# Side-chain preferences of a minibinder against a STAS/SEC14 domain protein

A loop tyrosine, approached by two of the binder's helices, marked the binding site on the target, a STAS/SEC14 domain-containing protein from Hymenobacteraceae. All complexes were modeled, and all binding outcomes were predictions rather than measurements.

Target sequence: MKTEIKNAFGKVIFTAEYDAANRLVYNEWFGYQTREGIITAANAGLEVIARHRCPLLLNDNTAVLGPWDHAVDWIAQDWTPRAIAAGLTHFAHIVSPESFAALSAEAMASGIASSFQMRIFGNVPAARAWLRAAR

Starting 77-residue minibinder: SDERYYKFYREKVGLSPEQERLRRRANALYARLGEVPGGDDDALEGERRREAAEIIAELDVARREFKVAAIEHRRQQ

Predicted complex (target, then binder):
Amino acid sequence: MKTEIKNAFGKVIFTAEYDAANRLVYNEWFGYQTREGIITAANAGLEVIARHRCPLLLNDNTAVLGPWDHAVDWIAQDWTPRAIAAGLTHFAHIVSPESFAALSAEAMASGIASSFQMRIFGNVPAARAWLRAAR
Amino acid sequence: SDERYYKFYREKVGLSPEQERLRRRANALYARLGEVPGGDDDALEGERRREAAEIIAELDVARREFKVAAIEHRRQQ
Repeated sequence: MKTEIKNAFGKVIFTAEYDAANRLVYNEWFGYQTREGIITAANAGLEVIARHRCPLLLNDNTAVLGPWDHAVDWIAQDWTPRAIAAGLTHFAHIVSPESFAALSAEAMASGIASSFQMRIFGNVPAARAWLRAAR
Repeated sequence: SDERYYKFYREKVGLSPEQERLRRRANALYARLGEVPGGDDDALEGERRREAAEIIAELDVARREFKVAAIEHRRQQ
């Protein structure tokens, strides 16, 4: 089952799906992301993580168009501790090179505690390989 | 060489002045965008949807310019 979140204009901004074969949750984000949309979508993704007690997250921002700097503090201070408590140990960000979203991912990564592994990748295959090694 | 457990897909390089300007521009546009309400069954919301579309158009321009500036900056490294 795939979770789907839409913005105020009816456009899909986020999907999350549990990949049982690889024991990971696959998130995909689309377009421009407001703070309110990120909070709603990230919390929905956390529900999927918690429901499956999933240790691995593949978070695909390739289709994200703008920055999400405006949500970095909330993700680091509110969402991340709750995700760790739910069992998350590895978080792979996939970003498009030379994008605003890549800068936001770097800002988030620089603030993360050492007890939790987060890494940034330019493509899905590299991120999957890192998560596979963590299993 | 042990590259597998480190982030090697991006070099951590400072932003050029143009990239910094465009990031600030994008964040300012986002501050305006975050105030736009949802829905399309209200005349006020219809006007705010049009305002959001104009802000998104400016973001599209800034995004394209940022990508060009980022590629140029990396080429010079």

Each design was made from, and compared with, the working design, meaning the best binder up to that point.

## 1. Y30L

Binder Y30, in helix 2, touched target Y32, Q33, G66, P67 and H70 and hydrogen-bonded to the Q33 backbone. Y30L produced far tighter predicted binding and was carried forward. Leucine lost the hydrogen bond but still met Y32, P67 and H70, suggesting that a smaller aliphatic side chain fitted better between these loops.

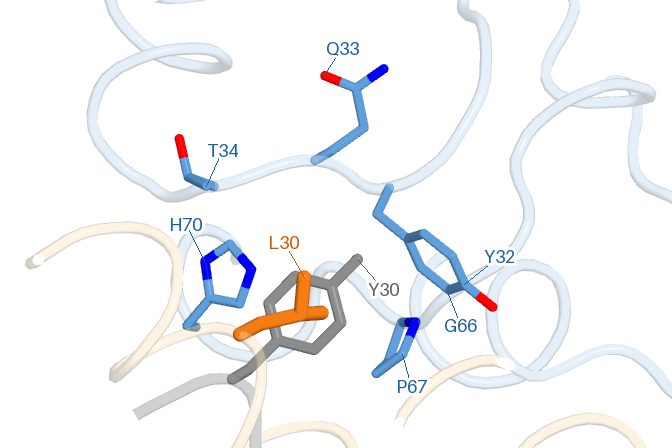
Y30L, with the old side chain gray, the new one orange, and target Y32, Q33, P67 and H70 blue. Dashes in these pictures mark polar contacts in a single prediction; only those that persist from model to model count as bonds in the text.

## 2. L30M

Binder L30 lay against target Y32, P67 and H70. With L30M, the binder was predicted to bind about as before, and leucine stayed. Methionine exchanged H70 for Q33, apparently offering comparable nonpolar packing.

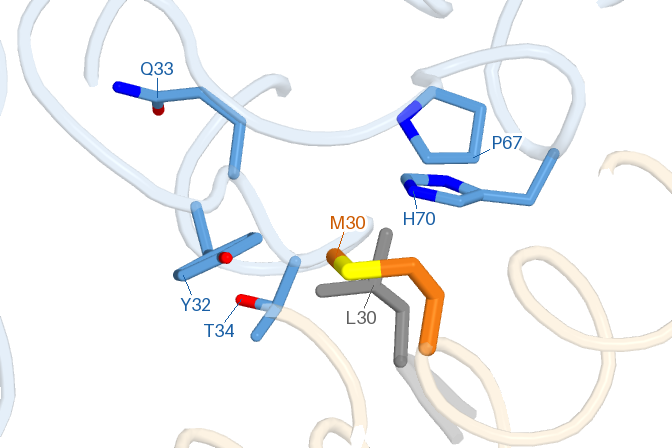
L30M beside target Y32, Q33, P67 and H70.

## 3. F66I

Binder F66, in helix 3, rested on target F100 and L103. F66I was predicted to render the binder far less potent and was dropped. Isoleucine reached the same residues, but the binder shifted. A branched side chain probably could not reproduce the ring's broad contact.

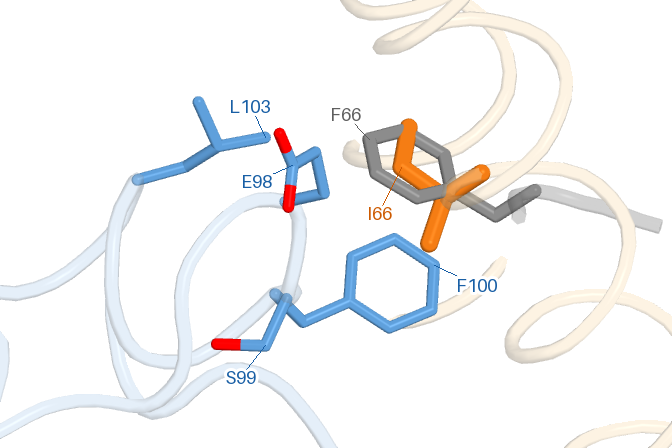
F66I beside target F100 and L103.

## 4. L30V

L30V shortened the leucine facing target Y32, P67 and H70. Predicted affinity stood about level with that of the working design, which was retained. Valine kept only P67 and H70, so reaching Y32 from here seemed dispensable.

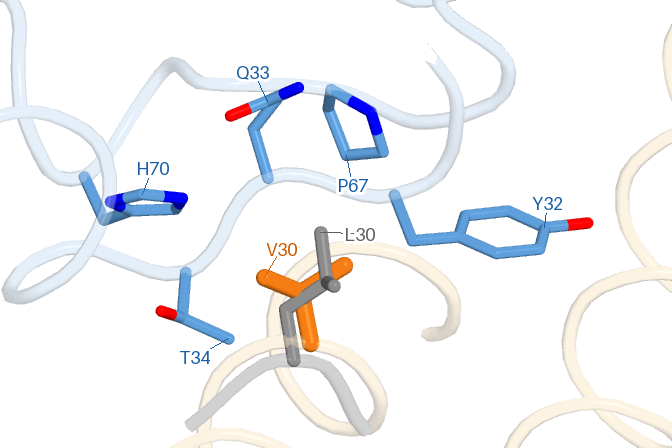
L30V near target Y32, P67 and H70.

## 5. A26M

Binder A26, in helix 2, contacted target P67 and F100. A26M produced roughly equivalent computed binding and was not kept. Methionine met the same partners as the binder repositioned, which may have absorbed the extra bulk without benefit.

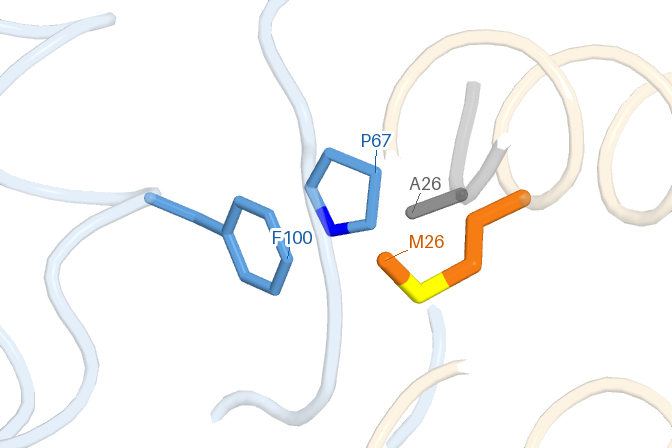
A26M near target P67 and F100.

## 6. F66L

F66L removed the ring lying on target F100 and L103. The binder was now predicted to bind less readily, and phenylalanine stayed. Leucine touched S99 and F100 but lost L103. Its penalty was smaller than isoleucine's, yet both pointed to a preference for the larger, flat side chain.

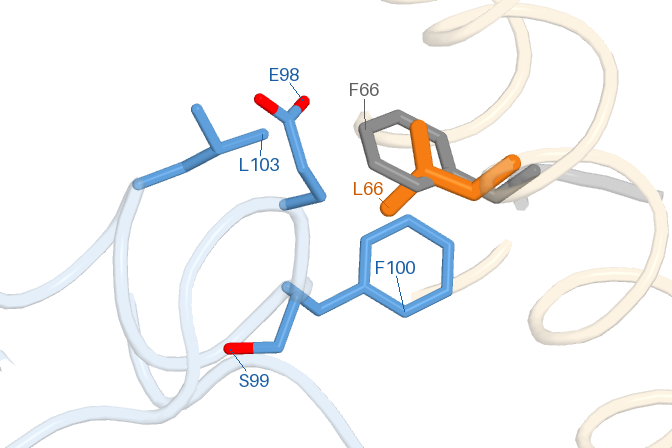
F66L with target S99, F100 and L103.

## 7. R10F/R63W

Binder R10, in helix 1, grazed target E106, while R63, in helix 3, hydrogen-bonded to target Y32 and touched L65. R10F/R63W rendered the modeled binder far less potent and was discarded. In a shifted complex, F10 met target E98 and F100, and W63 lay on Y32 and L65 through P67 without the hydrogen bond. That loss may have mattered, but neither substitution was tested alone.

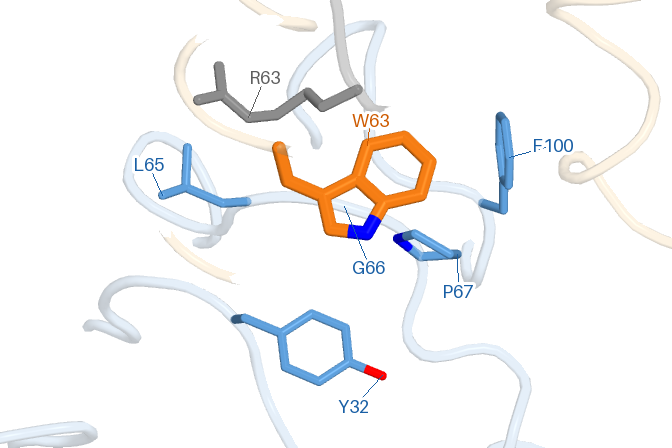
R63W among target Y32, L65, G66 and P67.

## 8. R4P/L30I/L33F

Binder R4, in helix 1, had no lasting partner; in helix 2, L30 met target Y32, P67 and H70, and L33 met T34. Computed affinity after R4P/L30I/L33F stood near that of the working design, which remained. Isoleucine preserved leucine's contacts, F33 added target F9, and P4 stayed uninvolved, consistent with a largely conserved interface.

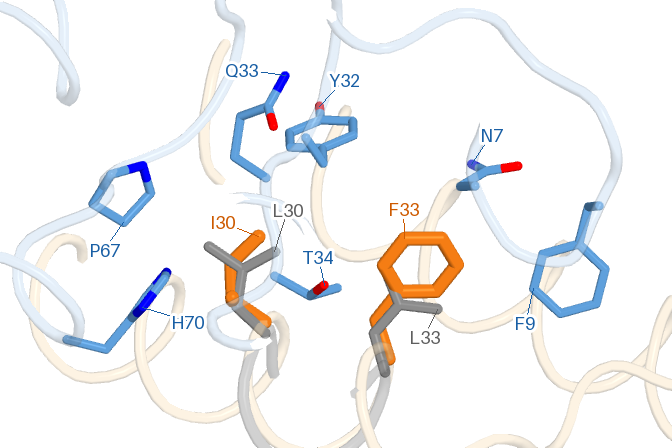
L30I/L33F with target F9, Y32, T34, P67 and H70.

## 9. R4K/R23K/L30F

Binder R4 lay off the interface, and L30 touched target Y32, P67 and H70. Binder R23, in helix 2, formed a salt bridge with target D69 and a hydrogen bond to the L103 backbone. R4K/R23K/L30F produced far looser predicted binding and was dropped. The binder moved, K23 kept the salt bridge but not the backbone bond, and F30 lost target P67. A poorly fitting ring at position 30 would agree with design 1, although lysine could share the blame.

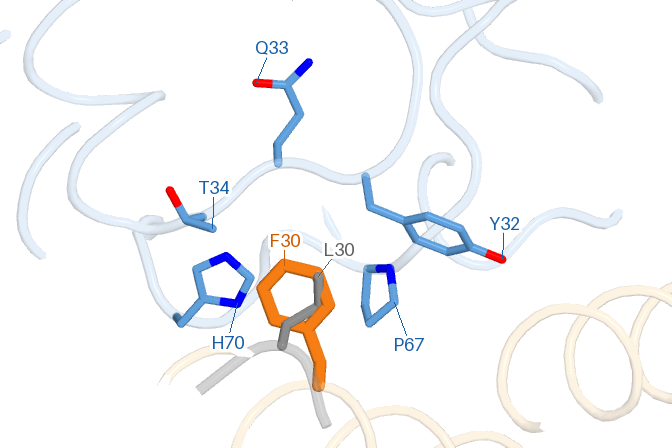
L30F among target Y32, Q33, T34, P67 and H70.

## 10. R23L/P37L

Binder R23 engaged target D69 and L103, while P37, farther along helix 2, only brushed target F9. With R23L/P37L, the binder was predicted to bind more readily, and this became the working design. L23 settled on target P67 and F100, and L37 on F9. The binder also shifted, bringing helix 1 against target V72 and D73. Added nonpolar contact plausibly outweighed the lost salt bridge, though the two contributions were not separated.

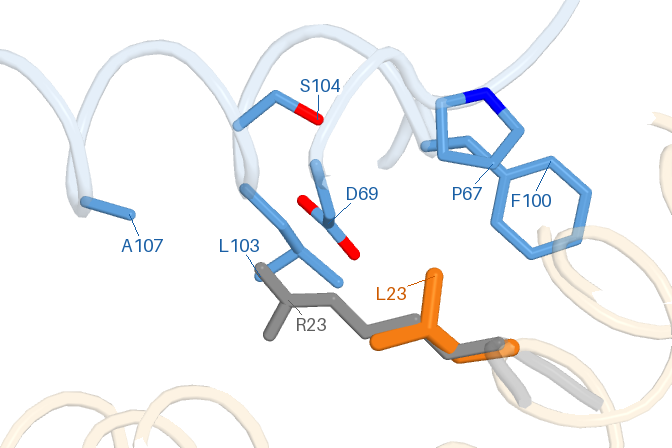
R23L with target P67, D69, F100 and L103.

## 11. Y9T/V13K/D60L

In helix 1, binder Y9 hydrogen-bonded to target D69 and the L103 backbone and touched A107, while V13 skimmed L103 and E106. Binder D60, in helix 3, hydrogen-bonded to target Y32. Y9T/V13K/D60L was predicted to render the binder far less potent and was rejected. T9 and K13 made no stable contact, L60 kept only a backbone hydrogen bond, and helix 1 lost contacts with target V72 and D73. Removing either polar anchor could have been responsible.

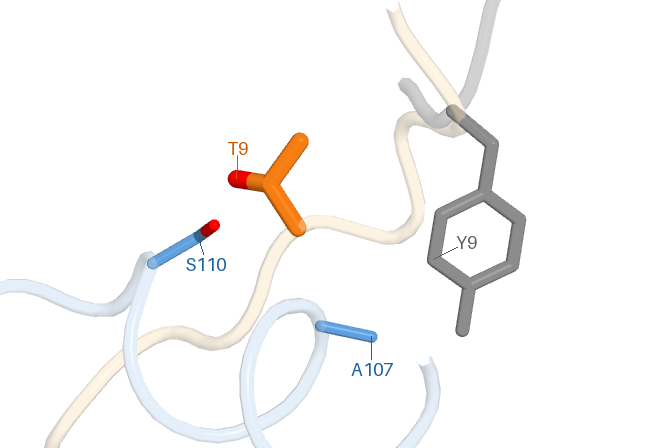
Y9T near target A107 and S110, with the old binder superimposed on the new pose.

## 12. N27M/L59R/A70R

Binder N27, in helix 2, hydrogen-bonded to target D69; in helix 3, L59 touched target Y32 and A70 touched E98. Predicted affinity after N27M/L59R/A70R stood far below that of the working design, which was retained. The complex could not be modeled reliably, so contacts offered no explanation.

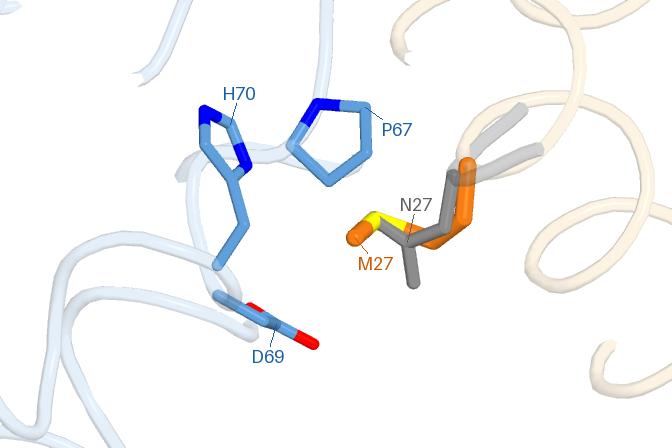
N27M near target P67, D69 and H70.

## 13. D2L/L15I/L30M

Binder D2, in helix 1, had no regular partner, loop residue L15 touched target L103, and L30 met target Y32 and P67. D2L/L15I/L30M produced tighter predicted binding and was carried forward. L2 reached target D69, I15 stayed on L103, and M30 added Q33 and H70. Removing a negative charge near acidic D69 may have helped. L30M alone had been neutral, but in an earlier background, so credit remained unassigned.

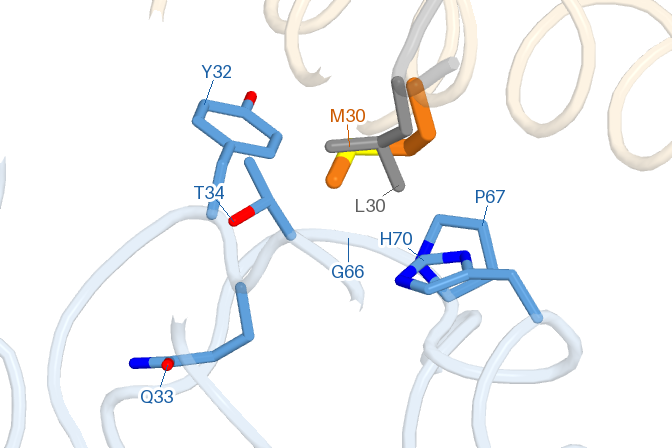
L30M with target Y32, Q33, P67 and H70.

## 14. L37E

Binder L37 leaned on target F9. With L37E, the binder was expected to bind much as before, and leucine stayed. Glutamate touched both F9 and T34, suggesting a position exposed enough to accept a charge.

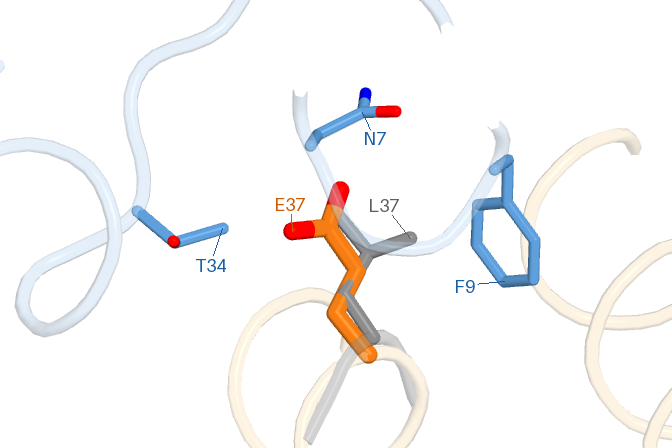
L37E beside target N7, F9 and T34.

## 15. A62L/A70I

In helix 3, binder A62 scarcely reached target F100, and A70 touched target E98. A62L/A70I left the modeled binder about equally potent and was not adopted. L62 contacted F100 and I70 met E98, while binder F66 lost E98, so the bulk perhaps only redistributed packing.

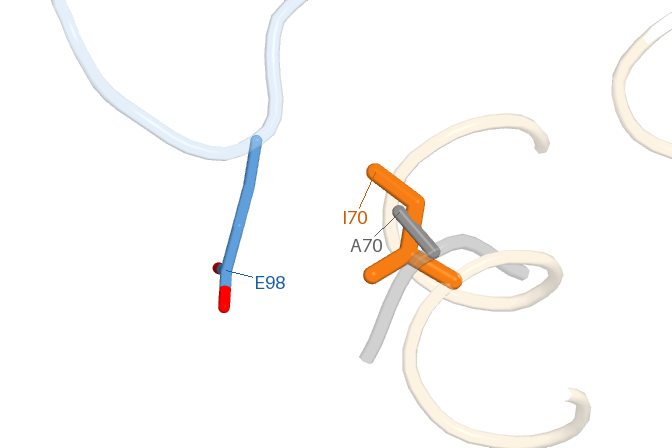
A70I beside target E98.

## 16. V13L/A62L

Binder V13 lightly touched target L103 and E106, as A62 did target F100. Computed affinity after V13L/A62L stood about level, leaving the working design unchanged. The leucines made fuller contact with E106 and F100, respectively, but these peripheral positions seemed to add little.

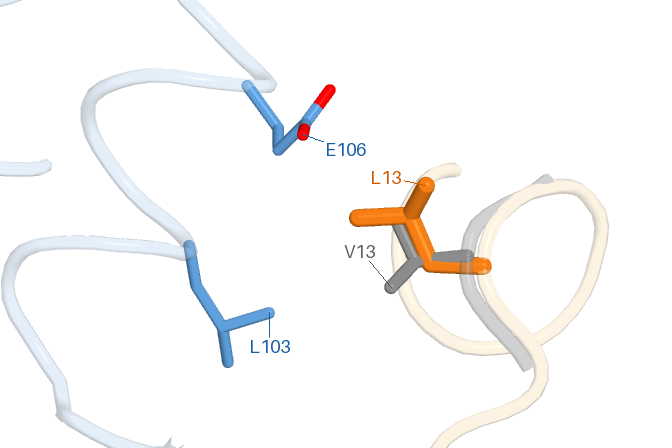
V13L near target L103 and E106.

## 17. L23E/F66Y

Binder L23 sat on target P67 and F100, and F66 spanned target E98, S99, F100 and L103. L23E/F66Y produced far looser predicted binding and was discarded. In the shifted complex, E23 left P67 and F100 and lay near target D69, whereas Y66 kept phenylalanine's partners. Charge repulsion and lost packing were likely causes, although a cost from the added hydroxyl was not excluded.

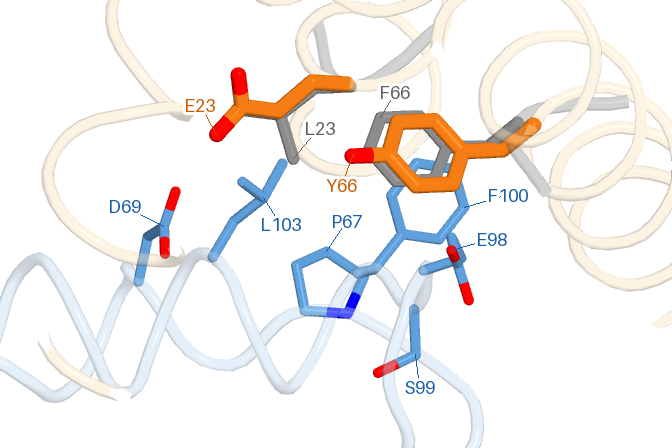
L23E/F66Y with target P67, D69, E98, F100 and L103.

## 18. Y5F/G38A

Binder Y5, in helix 1, touched target V72 and A107 and hydrogen-bonded to the D73 backbone; G38, in helix 2, had no persistent contact. With Y5F/G38A, the binder was predicted to bind about as before, and neither substitution was kept. F5 lost the hydrogen bond but held its packing and added target D69, while A38 grazed target E36. The hydroxyl appeared dispensable, perhaps offset by a salt bridge from binder R4 to target D73.

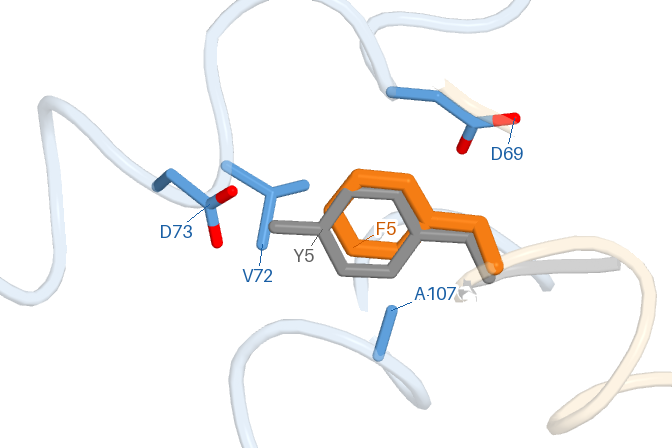
Y5F among target D69, V72, D73 and A107.

## The final design and the target's preferences

Design 13 ranked best, with far better predicted binding than the start, from which it differed by D2L/L15I/R23L/Y30M/P37L. Its interface was modeled with confidence.

Final sequence: SLERYYKFYREKVGISPEQERLLRRANALMARLGEVLGGDDDALEGERRREAAEIIAELDVARREFKVAAIEHRRQQ

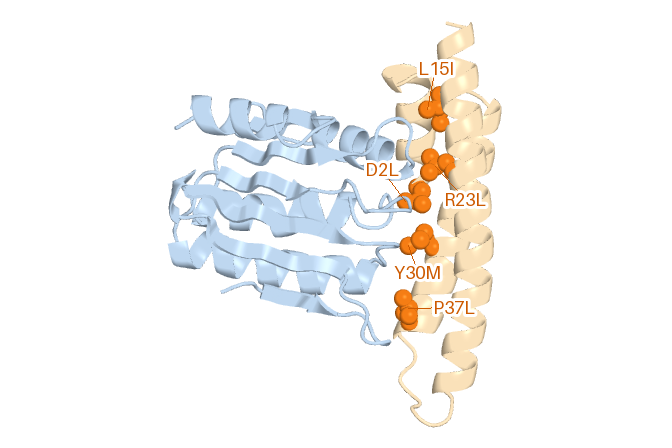
The final complex, with the target pale blue, the binder pale orange, and side chains that differ from the start as orange spheres.

The predictions most clearly favored an aliphatic side chain at binder position 30, against target P67 and H70, and phenylalanine at 66, against target F100 and L103. Leucine, methionine and valine served similarly at 30, as did isoleucine in a combined design.

Grouped substitutions gave less direct support for leucine at binder position 23, over target P67 and F100. They also favored keeping binder Y9 and N27 as hydrogen-bond partners of target D69, and binder L59, D60 and R63 around target Y32. Binder position 37 accepted leucine or glutamate, while extra nonpolar bulk at 13, 26, 62 and 70 brought no predicted gain.

The predictions disfavored aromatic rings at binder position 30, branched aliphatic residues at 66 and, more tentatively, negative charge near target D69 or removal of the side chains that hydrogen-bonded to target Y32 and D69.